# Reshaping a helical minibinder against a PrcB C-terminal domain protein

The target is a PrcB C-terminal domain-containing protein from Flavobacteriaceae, or possibly one domain of it: MKKIVVCFLLVLNFGCTDNDDNELSPEPFTPVAITPTLIGKNNLNGSEGISQQTTVITNETDWNTFKNEIDSYYQPFGINYTEDYFSETTIDFTSYTVIVIFDQVYGNGGHTIDITDITEYEETIIVTVENLQTGNATSIMTQPYHIVKIPLAAKPIVFE

The starting design is a minibinder of 63 residues: QQQQQQAMKKMLEELKEMFKEIKKLSKNPEEEQEIRNEIINVFLYFFGDEYKKLAKEKKEKSQ

Modelled complex:
């Protein structure tokens, strides 16, 4: 029967559409791990006036403003804080992006705030932030921080 | 009030010299910072409000 043969041939022809669908699909993006370079990871004393934050710094002016917030606090003590405790104080923002993480102020020591993963996805870079150490039996004010640089970020950075 | 501000400034000059010596004697930056934080916390117990005002002034002038 002519209609049955045509239906069979149409089924065979539609089986070839899998190739066309695959060619129209966007290329899948494979997530890429980003290895940060440590700038500083320690605790402030909580009176420096640094807010809890997850901040992306992309230029020298904002970087110098941030450093001065800390350094001006320590100047009356005769301490050059960022010079003494940061591995780098001058950053080439044509090649790097800086990520600044400050936690809340705690009433005890032994806290850390930790960048545990940085992964580039199709539309974003995701920075995972955790507290790997959650305090000890001391009675001192502390504010943990974690500051890194990464290769210049071309995508929005999102914290989780 | 005036006596406490004077006492604070005098203590700050003493602390500057102490921190210089701690830096010379310390074997690693993390130990040095722990000692500094402990000393600063004691200082702030006595002078916290006065110091906070001074540090805010320094930050504004440096911008």
């Amino acid at each position: 029967m002519k209609k049955i043969v045509v239906c069979f041939l149409l089924v065979l022809n539609f089986g070839c559409t899998d190739n066309d669908d695959n060619e129209l699909s966007p290329e899948p993006f494979t997530p890429v791990a980003i290895t940060p370079t440590l700038i500083g990871k320690n605790n402030l004393n909580g009176s420096e006036g640094i807010s809890q934050q997850t901040t992306v710094i992309t230029n020298e002016t904002d970087w110098n403003t941030f450093k001065n917030e800390i350094d001006s606090y320590y100047q009356p003590f005769g301490i050059n804080y960022t010079e003494d405790y940061f591995s780098e104080t001058t950053i080439d923002f044509t090649s790097y992006t800086v990520i600044v993480i400050f936690d809340q102020v705690y009433g005890n020591g032994g806290h850390t705030i930790d960048i545990t993963d940085i992964t580039e996805y199709e539309e974003t870079i995701i920075v995972t932030v955790e507290n790997l150490q959650t305090g000890n039996a001391t009675s001192i004010m502390t504010q943990p921080y974690h500051i890194v640089k990464i290769p210049l970020a071309a995508k929005p950075i999102v914290f989780e | 009030q005036q006596q406490q501000q004077q006492a604070m400034k005098k203590m700050l000059e003493e602390l500057k010299e102490m921190f210089k010596e701690i830096k010379k004697l310390s074997k690693n930056p993390e130990e040095e910072q722990e000692i500094r934080n402990e000393i600063i916390n004691v200082f702030l117990y006595f002078f916290g409000d006065e110091y906070k005002k001074l540090a805010k002034e320094k930050k504004e002038k440096s911008q």

The site centers on a largely hydrophobic stretch of the target: Tyr73, Tyr74, Pro76, Phe77 and Ile79. Around it lie Tyr81, Asp84, Tyr85 and a mostly polar segment from Asn42 to Ser47. The binder surrounds target Phe77 with Leu12, Leu15, Lys16 and Phe19 from its first helix and Ile40, Phe43 and Tyr51 from its second.

Every structure and every verdict on binding here is a computed prediction, with no measurement behind it. Each variant is built from the best design so far, the incumbent, and ranked against it.

## 1. Gln33 to Leu, Ile40 to Leu, Lys59 to His

What do these swaps along the second helix do? The variant ranks far lower. Gln33 hydrogen bonds to target Asn42, Tyr81 and the backbone of Asn43, whereas leucine only rests against Asn42 and Tyr85. Leu40 keeps the isoleucine's partners, and His59 finds no steady one. Binder Leu12 and Leu54 also let go of target Pro76. Lost bonds and looser packing are plausible causes, though no single swap can be blamed.

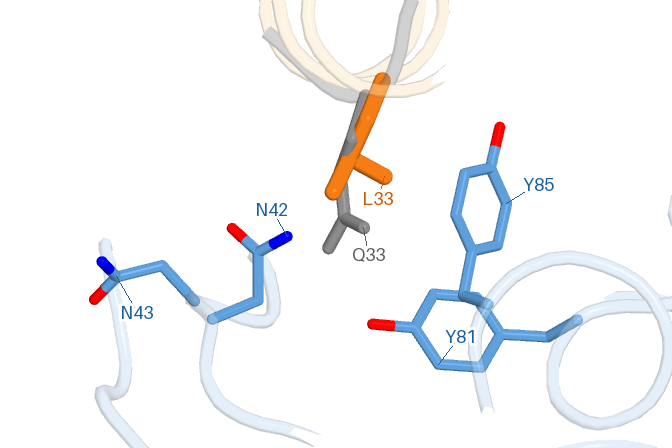
Gln33 to Leu beside target Asn42, Asn43, Tyr81 and Tyr85, with the old side chain gray, the new one orange and the target's residues blue. Here and below, any dashes link polar atoms that lie close in one sampled model; only those that persist from model to model count as bonds in the text.

## 2. Phe19 to Leu, Leu44 to Lys

What if the first helix gives up a ring and the second gains a charge? This ranks far lower, and the binder cannot be placed reliably. Phe19 normally lies against target Phe77 and Ile79, a space leucine may fill poorly. Leu44 only grazes target Asn45, Ser47 and Tyr73, where a long, charged lysine might also fit badly.

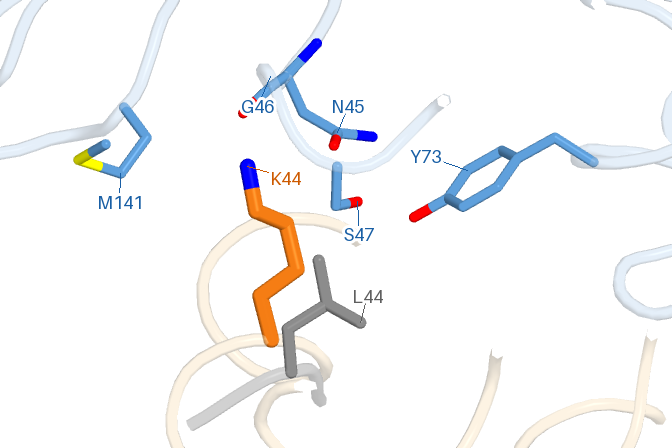
Leu44 to Lys, laid onto the earlier design's pose, near target Asn45, Ser47 and Tyr73.

## 3. Asn41 to Tyr, Leu44 to Thr, Tyr51 to Glu

Can the second helix gain one tyrosine, lose another and take a threonine between them? The result ranks far lower, with no dependable pose. Asn41 and Leu44 hardly reach the target, but Tyr51 covers target Tyr73, Pro76 and Phe77 and hydrogen bonds to the Tyr73 backbone. A carboxylate is probably a poor match for that nonpolar patch.

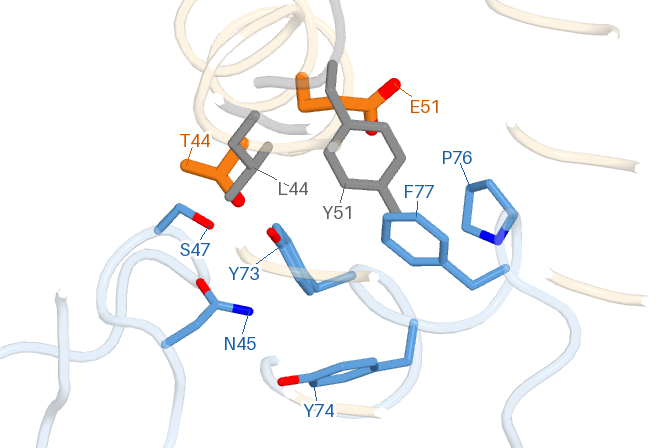
Tyr51 to Glu and Leu44 to Thr, laid onto the earlier design's pose, with target Ser47, Tyr73, Pro76 and Phe77.

## 4. Glu32 to Arg, Leu44 to Asn, Lys58 to Trp

How do a reversed charge, a small amide and a large ring fare together? They rank higher, and all three pass into the new incumbent. Asn44 hydrogen bonds to target Ser47 and Tyr73, which leucine merely brushes. Trp58 gives up the lysine's hydrogen bond to target Gln75 and lies against Gln75 and Pro76. Arg32 stays at the fringe. An amide among polar groups and a ring against proline both make chemical sense, but their contributions cannot be separated.

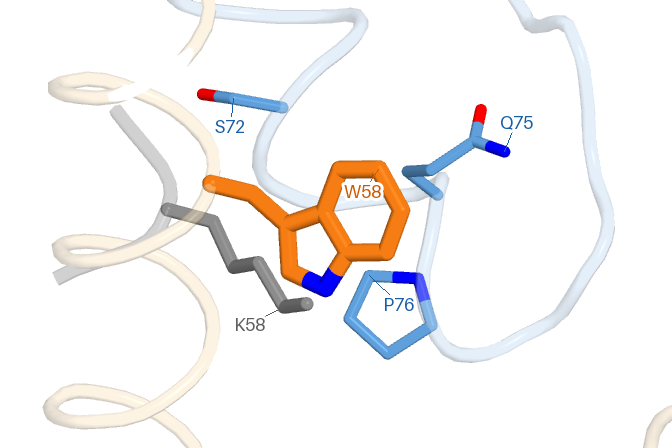
Lys58 to Trp beside target Ser72, Gln75 and Pro76.

## 5. Lys16 to Met, Phe19 to Asp

Suppose the first helix loses a charge at one position and gains one a turn later: what follows? The variant ranks lower. Met16 touches target Phe77 and Gly78, while Asp19 keeps Ile79 but loses Phe77. The likely cost is replacing a contact between rings with a charge beside a hydrophobic surface.

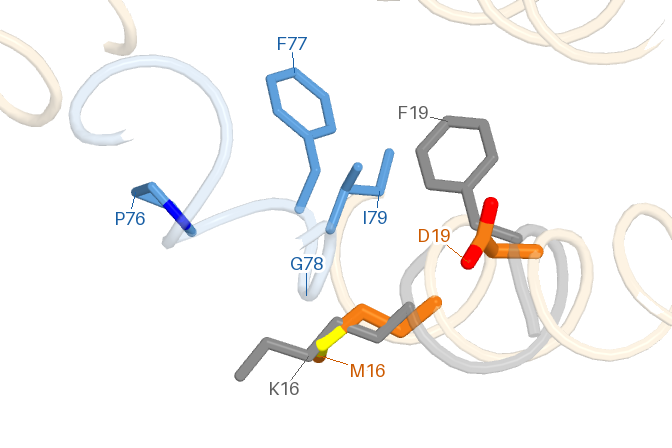
Lys16 to Met and Phe19 to Asp with target Phe77, Gly78 and Ile79.

## 6. Glu38 to Arg, Ile40 to Val, Tyr51 to Arg

Where do two arginines and a valine leave the design? It ranks far lower, and its placement becomes uncertain. In the incumbent, Glu38 meets target Ile140, Ile40 meets Tyr74 and Phe77, and Tyr51 also borders Phe77. Shortening one neighbor of that ring while charging another may undo the packing around it.

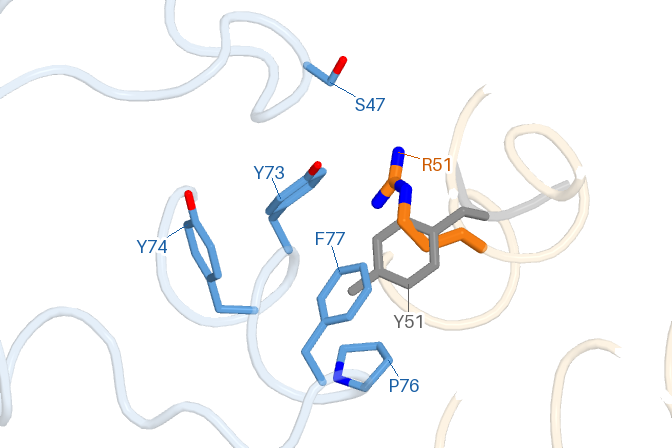
Tyr51 to Arg near target Tyr73, Tyr74, Pro76 and Phe77.

## 7. Phe19 to Tyr, Tyr51 to Phe

Does it matter which of two rings carries a hydroxyl? Here the exchange ranks far lower and yields no trustworthy pose. Phenylalanine cannot make Tyr51's hydrogen bond to the backbone of target Tyr73, and Tyr19 may push a polar group against target Phe77 and Ile79. Either could be responsible, conservative as both swaps look.

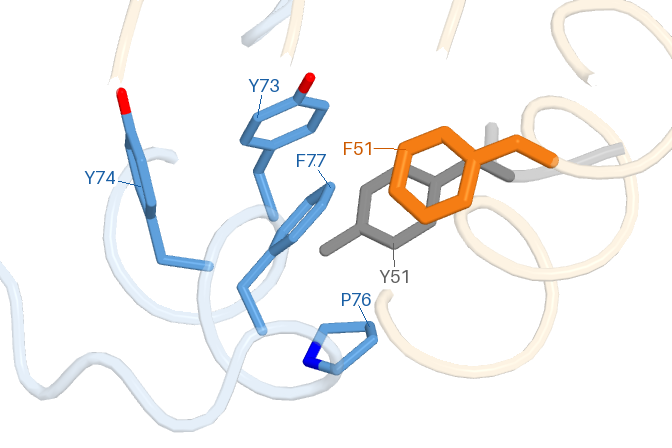
Tyr51 to Phe beside target Tyr73, Tyr74, Pro76 and Phe77.

## 8. Phe19 to Val, Phe43 to Tyr

What happens when one phenylalanine shrinks and another gains a hydroxyl? The pair ranks far lower, leaving the binder without a settled position. Both original rings press on target Phe77, so the swaps probably make its pocket less complete and more polar.

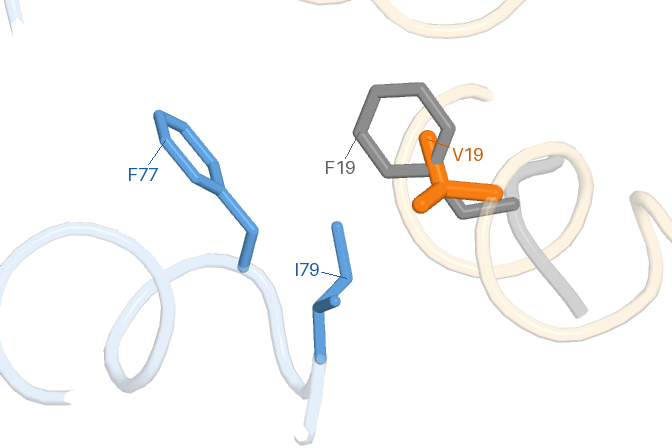
Phe19 to Val with target Phe77 and Ile79.

## 9. Lys16 to Ser

How much changes when this lysine alone is shortened? The variant ranks about level, and the incumbent keeps Lys16. Lysine leans on target Phe77, while serine only skims Phe77 and Gly78. That particular contact appears to contribute little.

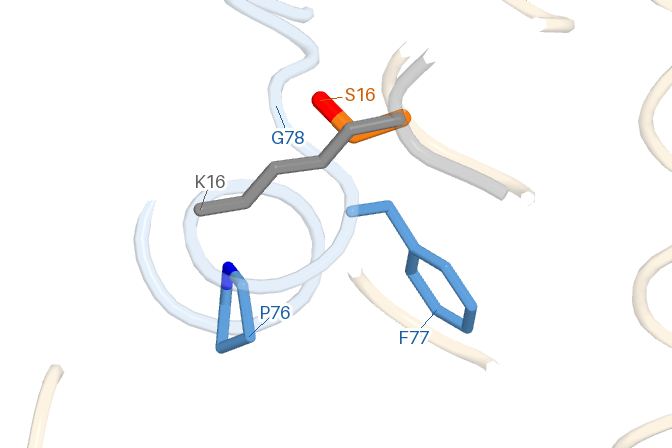
Lys16 to Ser near target Pro76, Phe77 and Gly78.

## 10. Lys16 to Pro, Ile40 to Glu

What about proline at the same position, with glutamate on the other helix? This variant ranks far lower, and no reliable complex emerges. Since serine is tolerated at 16, losing the lysine is an unlikely cause. Proline may disrupt the first helix, and Glu40 would bring a charge to where isoleucine meets target Tyr74 and Phe77.

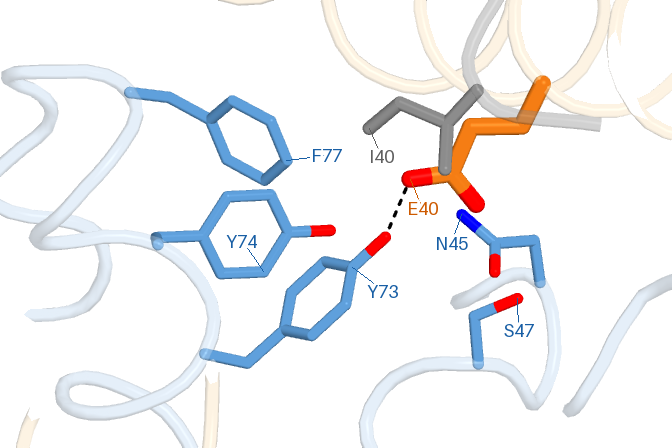
Ile40 to Glu among target Asn45, Tyr73, Tyr74 and Phe77.

## 11. Pro29 to Tyr, Ile40 to Gln, Gln63 to His

How does an uncharged amide at 40 do, alongside swaps near both ends of its helix? It ranks far lower, with the pose unresolved. Glutamine may be too polar for target Tyr74 and Phe77. Removing Pro29, which rests on target Tyr85, could also matter, while Gln63 has only a glancing contact with target Asn68 to lose.

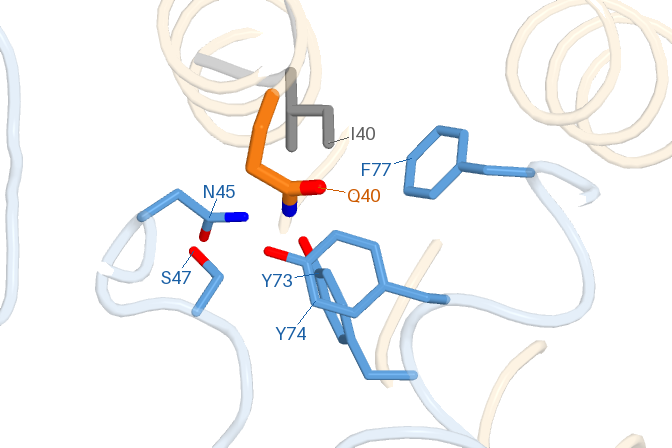
Ile40 to Gln, laid onto the earlier design's pose, with target Tyr73, Tyr74 and Phe77.

## 12. Leu12 to Val, Lys59 to His

What comes of trimming a leucine and trying histidine at 59 again? The variant ranks higher and becomes the incumbent, with both swaps kept. Val12 still touches target Pro76 and Phe77, and His59 touches Ser72 as lysine does, so the contacts do not explain the gain. The result does suggest that the first variant's drop owes more to its other swaps.

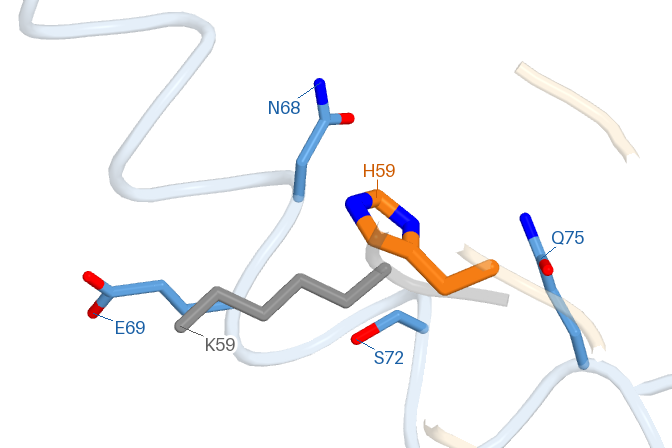
Lys59 to His beside target Asn68, Glu69, Ser72 and Gln75.

## 13. Lys23 to Tyr, Gln33 to Val, Glu38 to Asp

Can three long polar side chains give way to a ring, a branched group and a shorter acid? The combination ranks far lower and cannot be positioned with confidence. Tyrosine cannot reproduce Lys23's salt bridge to target Asp84. Valine lacks the amide that Gln33 offers the backbone of target Asn43, and Asp38 may fall short of target Ile140. Any of these could contribute.

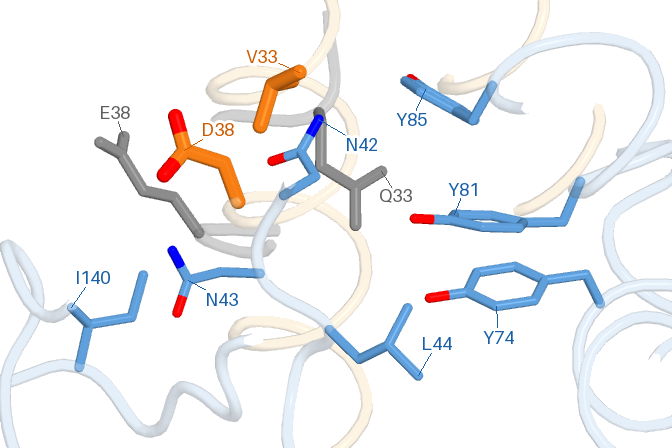
Gln33 to Val and Glu38 to Asp, laid onto the earlier design's pose, with target Asn42, Asn43, Tyr85 and Ile140.

## 14. Arg36 to Glu

Which way does a lone charge reversal move the design? It ranks higher, and Glu36 joins the incumbent. Arg36 pairs with target Asp84 in the starting design, but that salt bridge is already absent by this stage. Glutamate, like arginine, lies against target Ile79 and hydrogen bonds to Tyr85.

The differences appear nearby. Binder Arg32, Gln33 and Asn37 gain hydrogen bonds to target Tyr85, Tyr81 and the Leu44 backbone, respectively, while Gln33 loses bonds to Asn43 and Tyr85. Glu36 may help by steadying Arg32, one helical turn away.

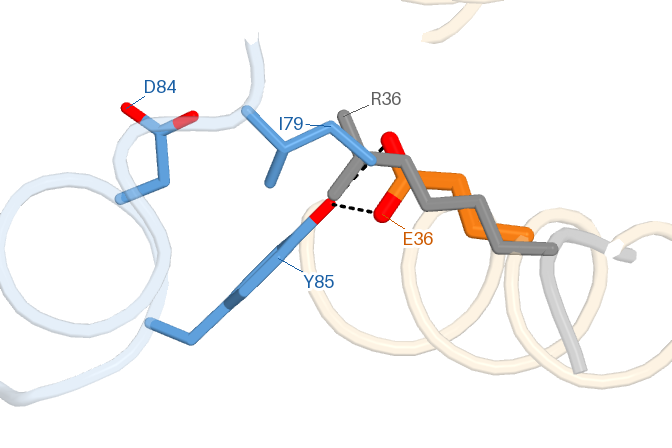
Arg36 to Glu with target Ile79, Asp84 and Tyr85.

## 15. Phe19 to Met, Tyr51 to Met, His59 to Tyr

Can methionines stand in for two rings while a third ring grows? The variant ranks far lower. Met19 loses target Phe77, and Met51 keeps the tyrosine's packing partners but not its bond to the Tyr73 backbone. Tyr59 touches target Asn68 and Ser72 without the hydrogen bonds that His59 now makes, and binder Trp58 slips off target Pro76. Hydrophobic contact alone seems insufficient.

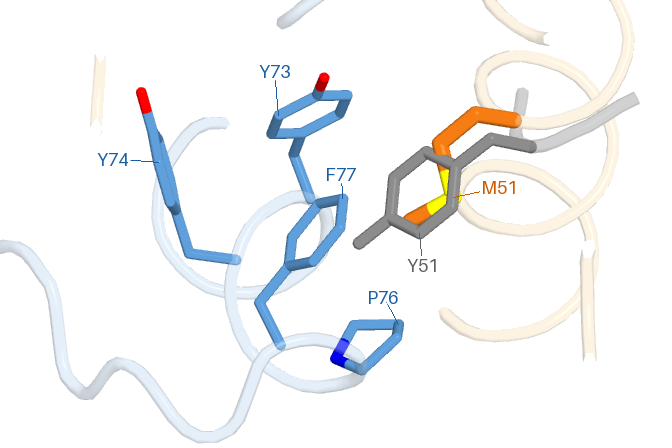
Tyr51 to Met beside target Tyr73, Tyr74, Pro76 and Phe77.

## 16. Gln33 to Met

What if Gln33 keeps roughly its length but loses its amide? The ranking is essentially unchanged, so glutamine stays. Methionine still rests on target Asn42 and Tyr85 but drops the hydrogen bonds to Tyr81 and Tyr145. Those bonds look dispensable, so the earlier drops with leucine and valine here may reflect branching or the accompanying swaps.

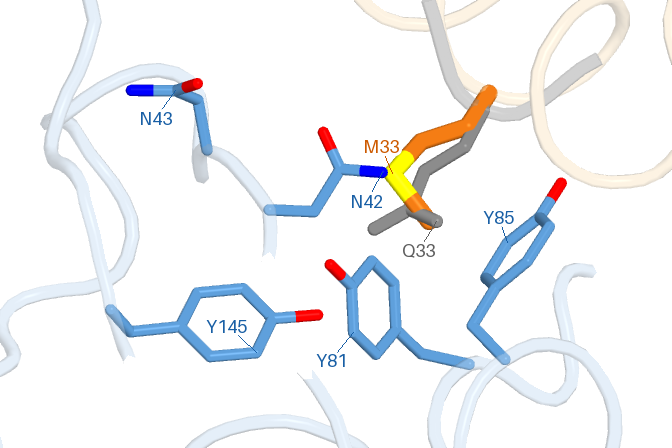
Gln33 to Met among target Asn42, Tyr81, Tyr85 and Tyr145.

## What the target asks of a binder

The best design overall is variant 14, which ranks far higher than the start: QQQQQQAMKKMVEELKEMFKEIKKLSKNPEERQEIENEIINVFNYFFGDEYKKLAKEWHEKSQ

It carries Leu12 to Val, Glu32 to Arg, Arg36 to Glu, Leu44 to Asn, Lys58 to Trp and Lys59 to His, and its interface is predicted with confidence.

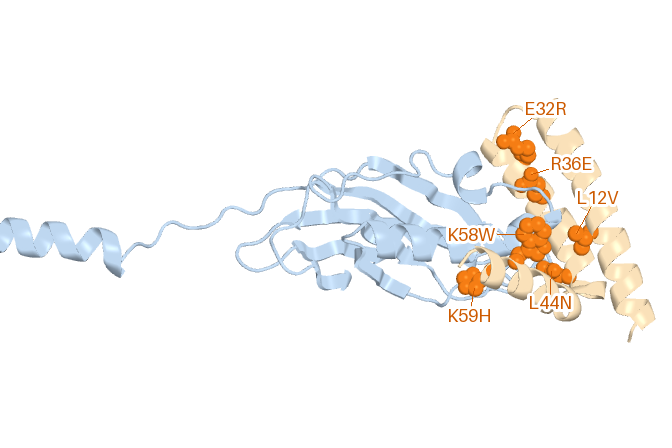
The whole final complex, with the target pale blue, the binder pale orange and side chains that differ from the start as orange spheres.

The predictions favor a close hydrophobic enclosure of target Phe77, with phenylalanine at binder positions 19 and 43, isoleucine at 40, and a tyrosine at 51 that also bonds to the target backbone. Every variant altering these ranks lower, although none changes one of them alone.

Around that core, they favor a small amide at 44 facing target Ser47 and Tyr73, a broad ring at 58 against Pro76, valine at 12 and histidine at 59, all of which arrive in combinations. Glutamate at 36 is the only gain isolated by a single swap. Binder Lys23 retains its salt bridge to target Asp84, while position 16 tolerates serine and 33 tolerates methionine. The predictions argue against charges, added polar groups or smaller side chains in the core, and probably against proline within the first helix.